A tryptophan stands near the start of a helix in the target, a Rhodobacterales protein annotated as "protein required for attachment to host cells". That helix and the segments beside it form the site for a 73-residue minibinder.

Target sequence: MIKMPKSLWIVVADGAKALFVQNVSDTIDPDLRVMRVDEIDIPNTAKLGTEQPGRRDGPAGAGRSAIEPTDWHRLAKEEFASTIAALLNKWAQAGGITDLVIVAPPQTLGELRAALSPKVTGVVRAEMAKDLTNHTLPDIAKLVMAEMADI

Starting binder: SNQEEAMRLLRLGRDATDRLKKAQDPDEKARIVREFESYRRQAQALPLSDNQRRMVEFIFYLQAERLQRVLEQ

Backbone model:
């Protein structure tokens, strides 16, 4: 039976929300506490590609020279992931992270990997390519313990 | 297009935040911050729709928050 380390940080994120969770138990039963929540309200991308303050944002190519709505949304999510990484880099620099599990969809994981310092990556024990931001803490604990048991 | 120029300025803003992480000289840090602020002002001058402007300012806000955290290290 595997035991979740005391002081383990679990970051559960997607492109718009991040839960910074810590196990505070030193027993076989984890006790997860949400220590911080960051959430952004990404503007509705369905309207971005069709709005024109004048008529000429997209006259030049008869084709697809305009910025697609998903490009704006993707960029916002990339910047959010960079913000999460900056927080983790700062906390690790201060000696505040000894064990870390990252739970996020593949795109968010890719952006985090690109932005995380070696001090953070050196304490990552597992990565889970899932969006668990809407799961309960007991479900997160169960899934994280299962992932850690397989390593 | 104005959208493409806005995207270019946002990429320059991101590059500035990445460069700030690597900078050690206080004068270089100050120059990078002024460049970032200039990109943001240039984007504000573009004739964007209200929704485009909200998205551009939102992304610059996220970049500015990251810049501030780097400066506080």
């Amino acid at each position: 039976m595997i035991k979740m380390p005391k002081s383990l940080w679990i970051v559960v994120a997607d492109g718009a929300k991040a839960l910074f969770v810590q196990n505070v138990s030193d027993t076989i039963d984890p006790d997860l506490r949400v220590m911080r929540v960051d959430e952004i309200d990404i503007p509705n991308t369905a309207k971005l590609g069709t709005e024109q303050p004048g008529r000429r944002d997209g006259p030049a190519g008869a084709g697809r020279s305009a910025i697609e709505p998903t490009d704006w949304h993707r960029l916002a999510k990339e910047e959010f992931a960079s913000t999460i990484a900056a927080l983790l880099n700062k906390w690790a620099q201060a000696g505040g992270i000894t064990d870390l599990v990252i739970v996020a969809p593949p795109q968010t994981l890719g952006e985090l990997r690109a932005a995380l310092s070696p001090k953070v990556t050196g304490v990552v024990r597992a990565e889970m390519a899932k969006d668990l931001t809407n799961h309960t803490l007991p479900d997160i604990a169960k899934l994280v313990m299962a992932e850690m048991a397989d390593i | 297009s104005n959208q493409e120029e806005a995207m270019r300025l946002l990429r320059l803003g991101r590059d500035a935040t990445d460069r700030l992480k690597k900078a050690q000289d206080p004068d270089e840090k100050a120059r990078i911050v002024r460049e970032f602020e200039s990109y943001r002002r240039q984007a504000q001058a573009l004739p964007l729709s209200d929704n485009q402007r909200r998205m551009v300012e939102f992304i610059f806000y996220l970049q500015a928050e990251r810049l501030q955290r780097v400066l506080e290290q």

All structures and outcomes here are computed, not measured, with each effect resting on how a predicted interface is rated.

The tryptophan is W72. At the start, the binder's first helix lies against target I67, W72 and L75, while its third runs from target L48 past W72 and E79 to K90. Substitutions are always in the binder, and each candidate is built on and compared with the incumbent, the best design so far.

The first candidate is N51H/I59F, both in helix 3. Binder N51 grazes target K47 and L48, while I59 rests against target L75, A76 and E79. Given these substitutions, the variant is expected to fall far short of the incumbent in binding. It cannot be placed reliably on the target. Phenylalanine may be too bulky for the isoleucine's place, though N51H could share the blame.

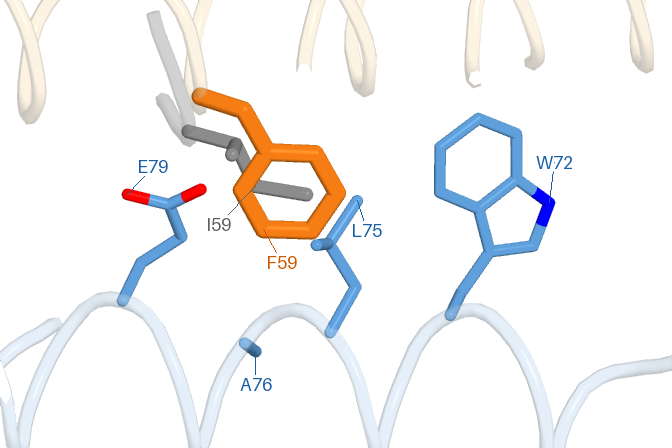
Binder I59F is shown with the old side chain in gray, the new one in orange, and target W72, L75, A76 and E79 in blue. Here and below, any dashes link polar atoms that lie close in one sampled model; the discussion ignores those that don't recur across predictions.

P47N/L62Q changes a loop proline with no lasting target contact and a helix 3 leucine lying against target I40 and E79. Following these substitutions, the complex is predicted to be less stable. Binder N47 remains uninvolved, and Q62 only brushes target I40, E79 and T83. A polar amide probably suits the target's isoleucine less well than leucine does.

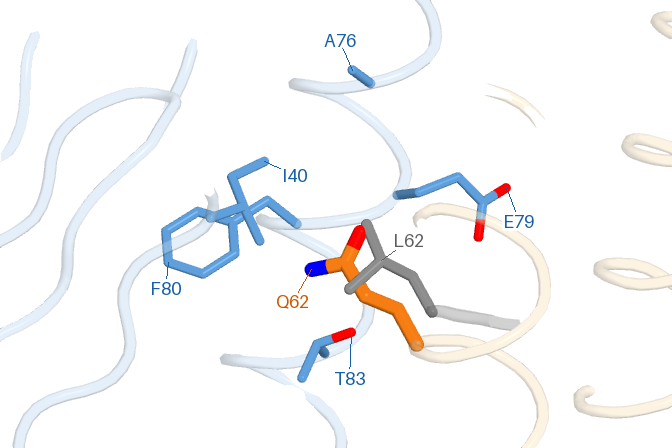
Binder L62Q is shown with target I40, E79, F80 and T83.

N2R/I59W alters a helix 1 asparagine that skims target D57 and the isoleucine facing target L75, A76 and E79. This pair is expected to lower affinity sharply. No trustworthy binding arrangement emerges. Both aromatic replacements at binder position 59 now accompany large losses, suggesting limited room, although neither is tested alone.

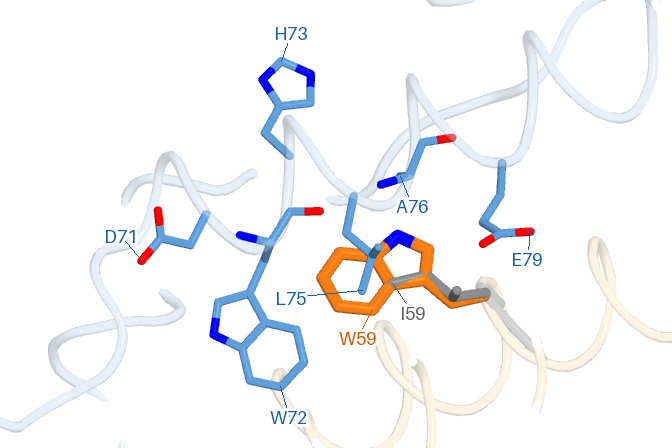
Binder I59W, laid onto the incumbent's pose, is shown with target W72, L75, A76 and E79.

S1K/Q3V replaces the terminal serine, which has no regular partner, and a helix 1 glutamine resting on target I67. The binder with this pair is a weaker predicted hit than the incumbent. Its placement is uncertain, so contacts cannot explain the loss.

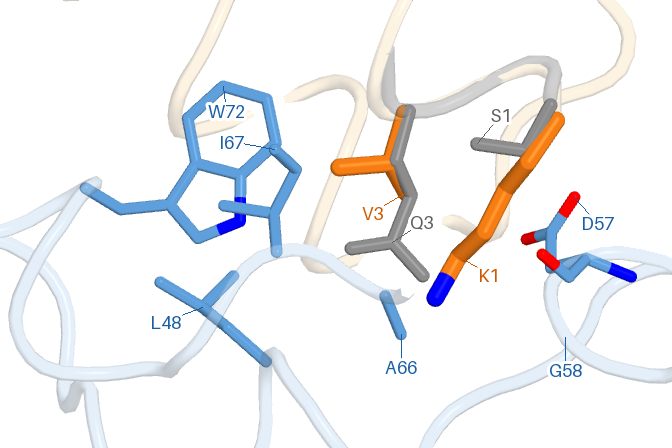
Binder S1K/Q3V, laid onto the incumbent's pose, is shown with target D57, I67 and W72.

R69Y acts on a helix 3 arginine that touches target L87 and sits near the like charge of target R36. Set against the incumbent, this candidate is predicted to outperform it by a wide margin, and it takes over. The tyrosine hydrogen-bonds to target R36 and lies against A86, L87 and K90, while binder L62 and R66 gain hydrogen bonds to target T83. The gain belongs to this substitution alone, probably because it trades repulsion for a hydrogen bond and broader packing.

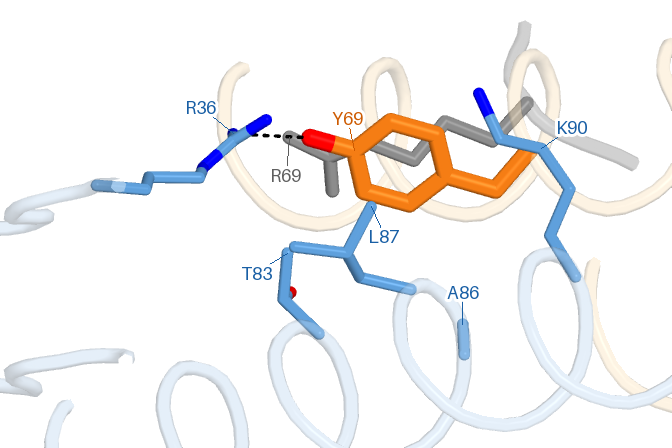
Binder R69Y is shown with target R36, A86, L87 and K90.

E4L/Q63F changes a helix 1 glutamate touching target S65 and a helix 3 glutamine hydrogen-bonded to target E79. Given this pair, binding is expected to fall well below the incumbent's. Binder L4 meets target I67, and F63 still touches target E79 but cannot supply the hydrogen bond. The bonds from binder L62 and Y69 to target T83 and R36 also disappear. Covering a carboxylate with a nonpolar ring is a plausible cost.

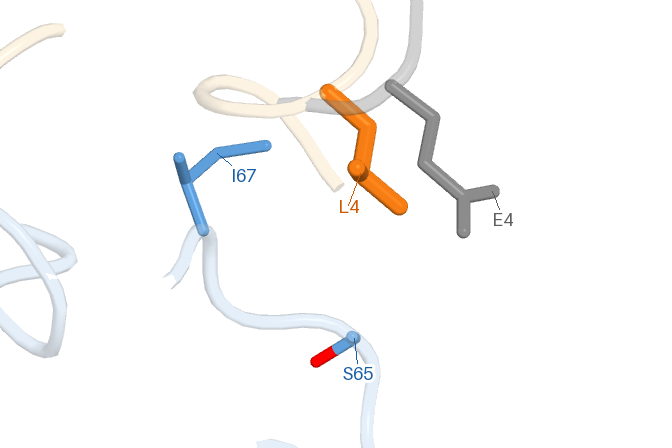
Binder E4L is shown with target S65 and I67.

R11Y/Q52V replaces a helix 1 arginine lacking a consistent contact and a helix 3 glutamine that grazes target L48 and E51. Following these substitutions, the modelled complex is more stable, and both are carried forward. Binder Y11 settles on target L75 and V52 on target W72, to which binder Q3 gains a hydrogen bond. Fuller cover of this hydrophobic patch probably helps, though the credit cannot be divided.

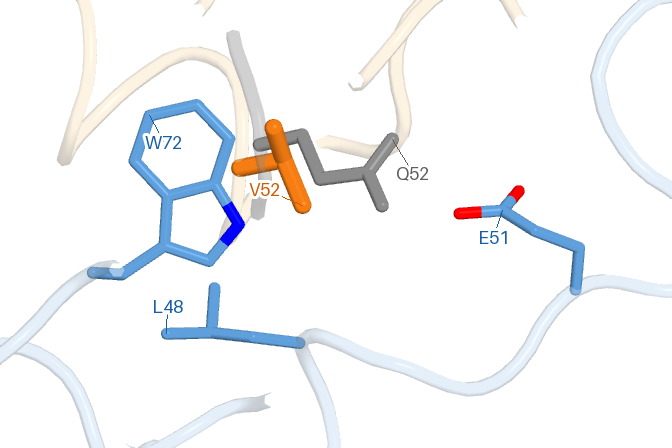
Binder Q52V is shown with target L48, E51 and W72.

Y11I/M55D changes that tyrosine on target L75 and a helix 3 methionine nestled among target I42, L48 and W72. The pair is expected to reduce affinity greatly. The binder shifts: its I11 finds no stable partner, D55 rests on target P43, V52 leaves target W72, and R14 loses its salt bridge to target E79. A short, charged side chain is likely costly in the methionine's greasy surroundings.

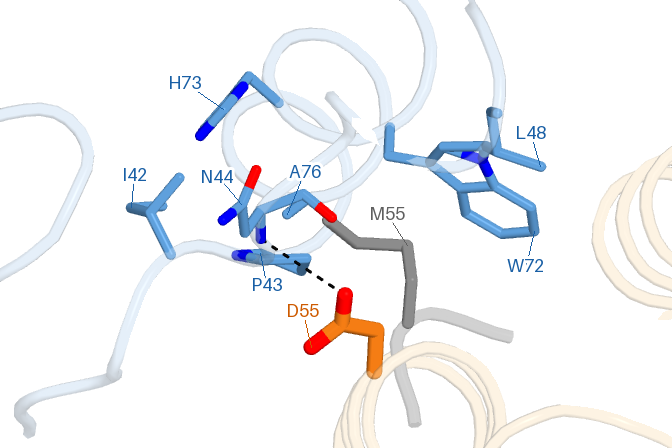
Binder M55D is shown with target I42, P43, L48 and W72.

Y69D replaces the tyrosine that bonds to target R36 and covers A86, L87 and K90. The resulting binder is a weaker hit than the incumbent in the prediction. Aspartate forms a salt bridge with target K90, but the tyrosine's other contacts vanish, as do those of binder L62 with target F80 and T83. A favorable charge apparently cannot make up for the ring's reach and surface.

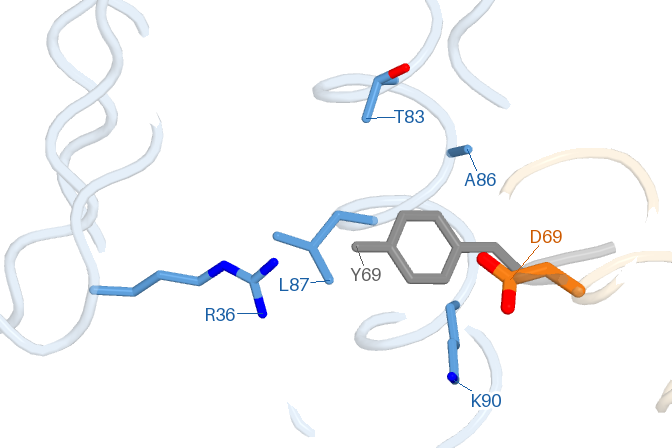
Binder Y69D is shown with target R36, A86, L87 and K90.

S49G/R66N alters a loop serine at the edge of target E51 and a helix 3 arginine that salt-bridges target E79, hydrogen-bonds to T83 and lies along S82 and A86. This set is computed to underperform the incumbent. Binder G49 stays peripheral, and N66 scarcely reaches target S82, T83 and A86. Asparagine seems to lack both the length and the charge for the arginine's network.

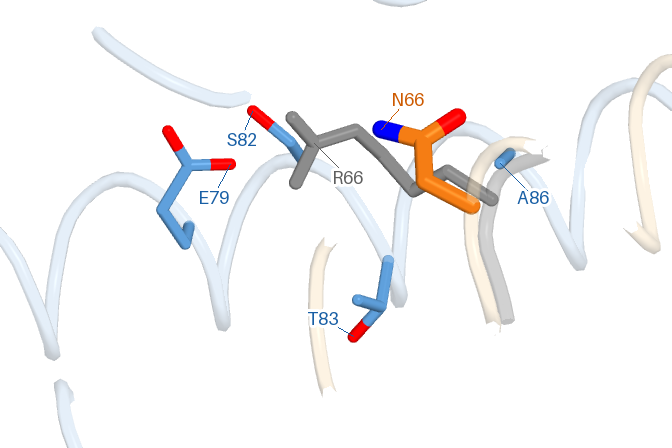
Binder R66N is shown with target E79, S82, T83 and A86.

Q3F/M55I changes the glutamine touching target I67 and bonded to W72, along with the methionine against target I42, L48 and W72. Given both substitutions, the variant is expected to trail the incumbent in binding. Binder F3 meets target Q52 instead, and I55 retains only target W72. Branched isoleucine may lack methionine's reach, but either change could be responsible.

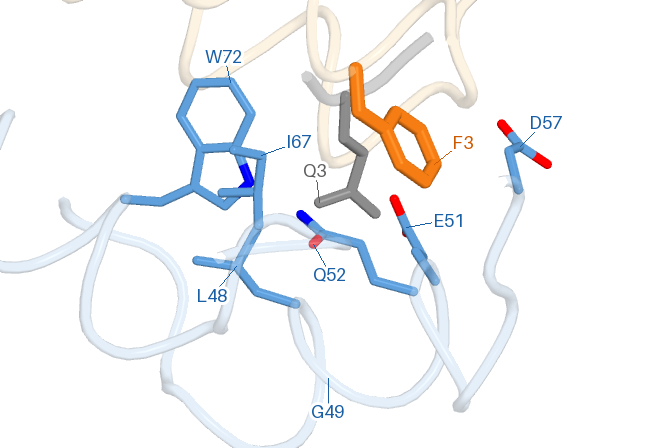
Binder Q3F is shown with target Q52, I67 and W72.

Q3A/F58L replaces the same glutamine on target I67 and W72, plus a helix 3 phenylalanine that in the incumbent only skims target D41. With these substitutions, the complex is predicted to be more stable, and the candidate becomes the incumbent. Binder A3 keeps only faint contact, L58 fits against target I40 and I42, and Y69 extends its packing to target T83. Leucine may suit that nonpolar loop better, although alanine could also contribute.

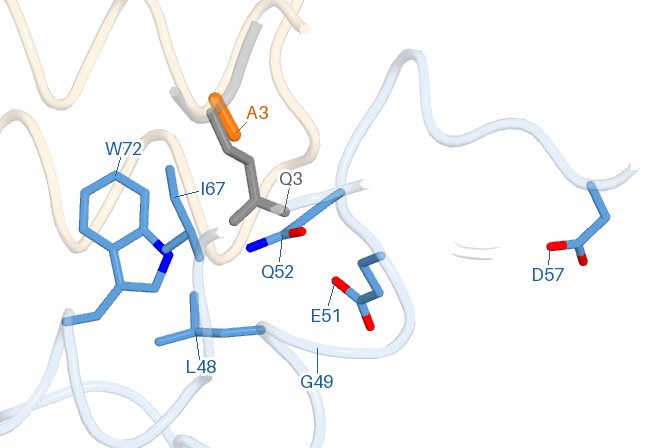
Binder Q3A is shown with target Q52, I67 and W72.

M7V/S49M changes a helix 1 methionine spanning target I67, W72 and L75, and the loop serine near target E51, Q52 and P53. The pair is expected to leave affinity about intact and is not kept. Binder V7 holds target I67 and W72, while M49 brushes target L48. Binder positions 7, 10 and 11 all lose target L75, perhaps offset by new contact between binder I59 and target W72.

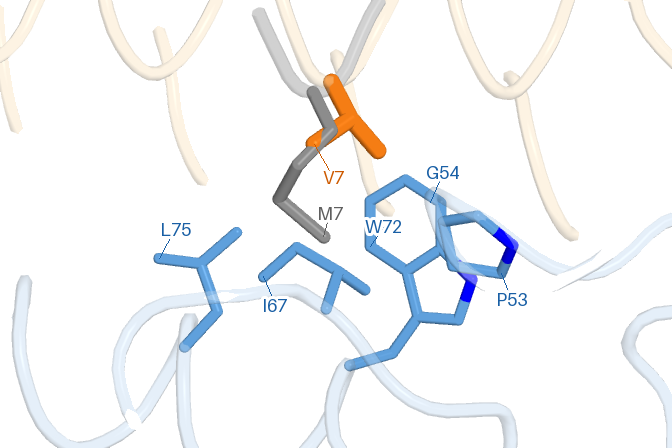
Binder M7V is shown with target I67, W72 and L75.

N2M/V52Y replaces an asparagine now without a settled partner and the valine on target W72. This binder is predicted to be a comparable hit, so the incumbent stays. Binder M2 reaches target G54 and D57, and Y52 spreads across target L48, Q52, P53 and W72, while binder M55 loses target L48. The contacts do not explain why a wider footprint brings no clear gain.

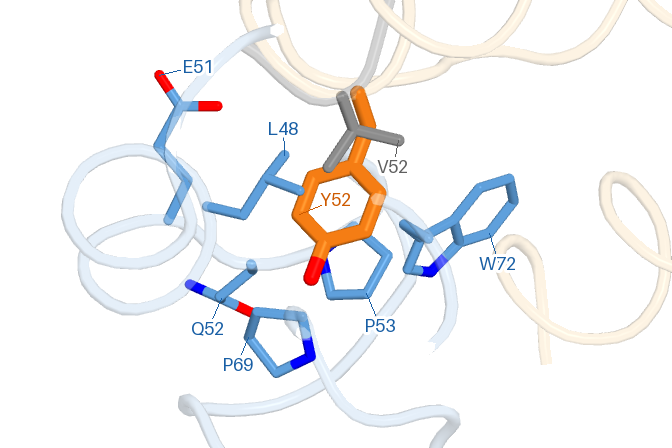
Binder V52Y is shown with target L48, Q52, P53 and W72.

L62R/E72I alters helix 3 at the leucine against target I40, E79 and F80 and at a glutamate salt-bridged to target K90. Its computed standing is far below the incumbent's. Binder R62 still touches target I40 and bonds to the backbone of target E39, but leaves E79 and F80. Binder I72 touches target K90 without a charge pair, and binder R66 loses its bond to target T83. Losing the leucine's nonpolar fit is a likely cause, echoing the L62Q candidate.

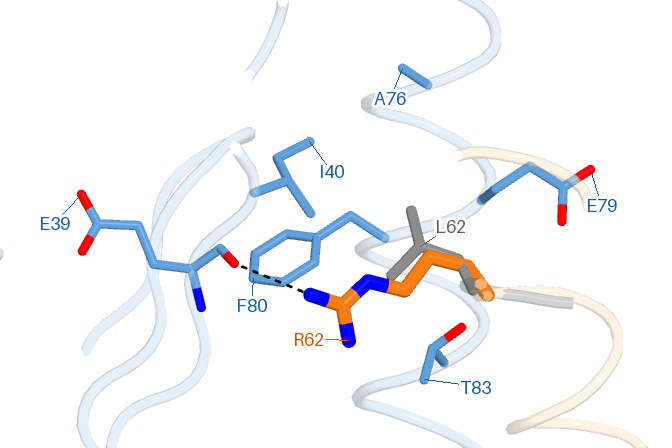
Binder L62R is shown with target E39, I40, E79 and F80.

M55Y/E72K changes the methionine, now against target P43, L48 and W72, and the same glutamate paired with target K90. Given these substitutions, the variant is expected to bind about as well as the incumbent, which remains. Binder Y55 keeps the methionine's partners, adds target I42, H73 and A76, and bonds to the backbone of target P43. Binder K72 loses the salt bridge. Either that bridge matters little or the tyrosine compensates.

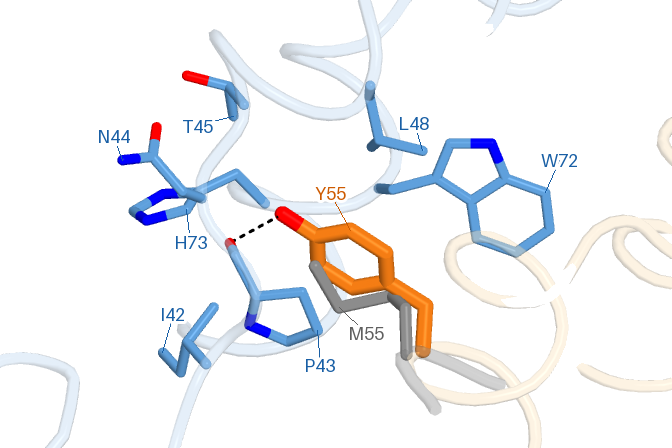
Binder M55Y is shown with target I42, P43, L48, W72 and H73.

E4D shortens a glutamate that now bonds to the backbone of target A66 and leans on I67. Following the substitution, the modelled complex is about equally stable, and the incumbent is retained. Aspartate keeps target I67 and bonds to S65 instead, apparently an even exchange.

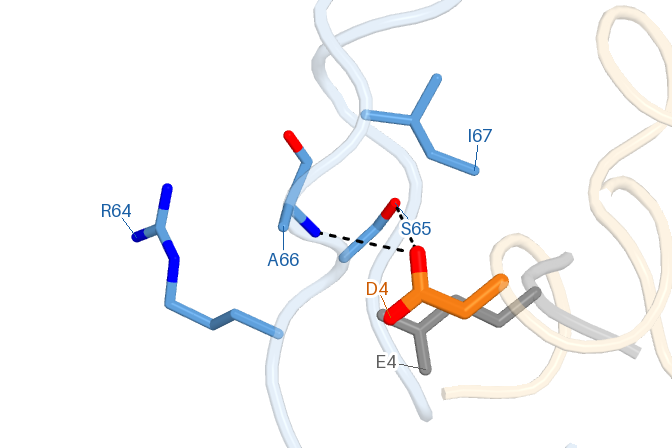
Binder E4D is shown with target S65, A66 and I67.

L58V trims the leucine against target I40 and I42. It is expected to leave affinity essentially unchanged and is not carried forward. Valine holds only target I40, while binder Q73 gains a bond to the backbone of target N89. A smaller aliphatic side chain seems sufficient here.

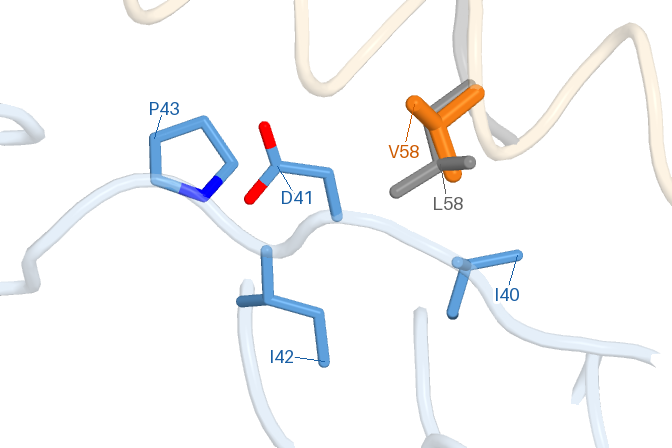
Binder L58V is shown with target I40, D41, I42 and P43.

E4V removes the charge from the glutamate contacting target A66 and I67. The binder with valine is a comparable predicted hit, leaving the incumbent in place. Contact with target I67 survives without the hydrogen bond, which therefore looks dispensable. This tolerance also points to Q63F as the likelier source of the loss with E4L/Q63F.

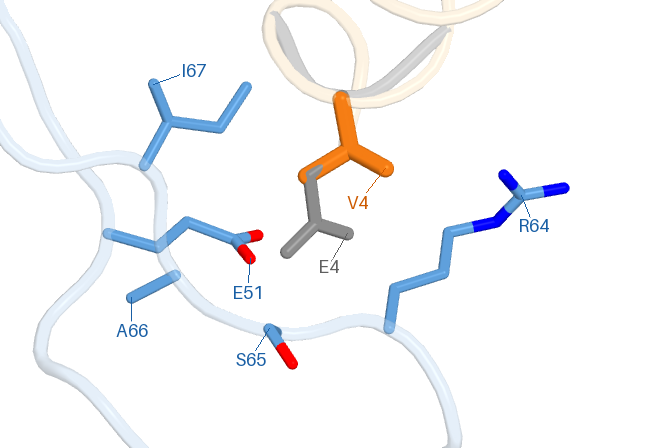
Binder E4V is shown with target S65, A66 and I67.

The best design overall carries Q3A/R11Y/Q52V/F58L/R69Y and is predicted to bind far better than the start, with a confidently modelled interface.

Its sequence: SNAEEAMRLLYLGRDATDRLKKAQDPDEKARIVREFESYRRQAQALPLSDNVRRMVELIFYLQAERLQYVLEQ

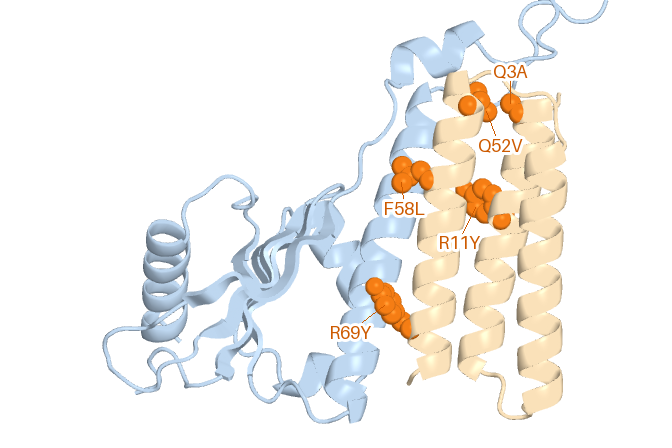
The whole final complex is shown with the target in pale blue, the binder in pale orange, and side chains that differ from the start as orange spheres.

The predictions favor a binder that covers target W72 and L75 with hydrophobic side chains, supplied here by M7, L10 and Y11 on helix 1 and V52, M55, V56 and I59 on helix 3. Binder position 55 appears to want reach and nonpolar surface, from methionine or tyrosine, while 59 does best as isoleucine. Facing target I40, the preference is for leucine or valine at binder position 58 and leucine at 62.

Farther along the target helix, the favored partners are polar: binder R14, Q63 and R66 around target E79, with R66 also bonding to target T83. The clearest single preference is tyrosine at binder position 69, which bonds to target R36 while covering A86, L87 and K90. Binder position 4 is forgiving, and alanine suffices at 3. Among the residues tried, charged ones are disfavored at 69. With the caution due to paired substitutions, the predictions also argue against aromatic bulk at 59 or 63, aspartate at 55, polar or charged residues at 62, and a short side chain at 66.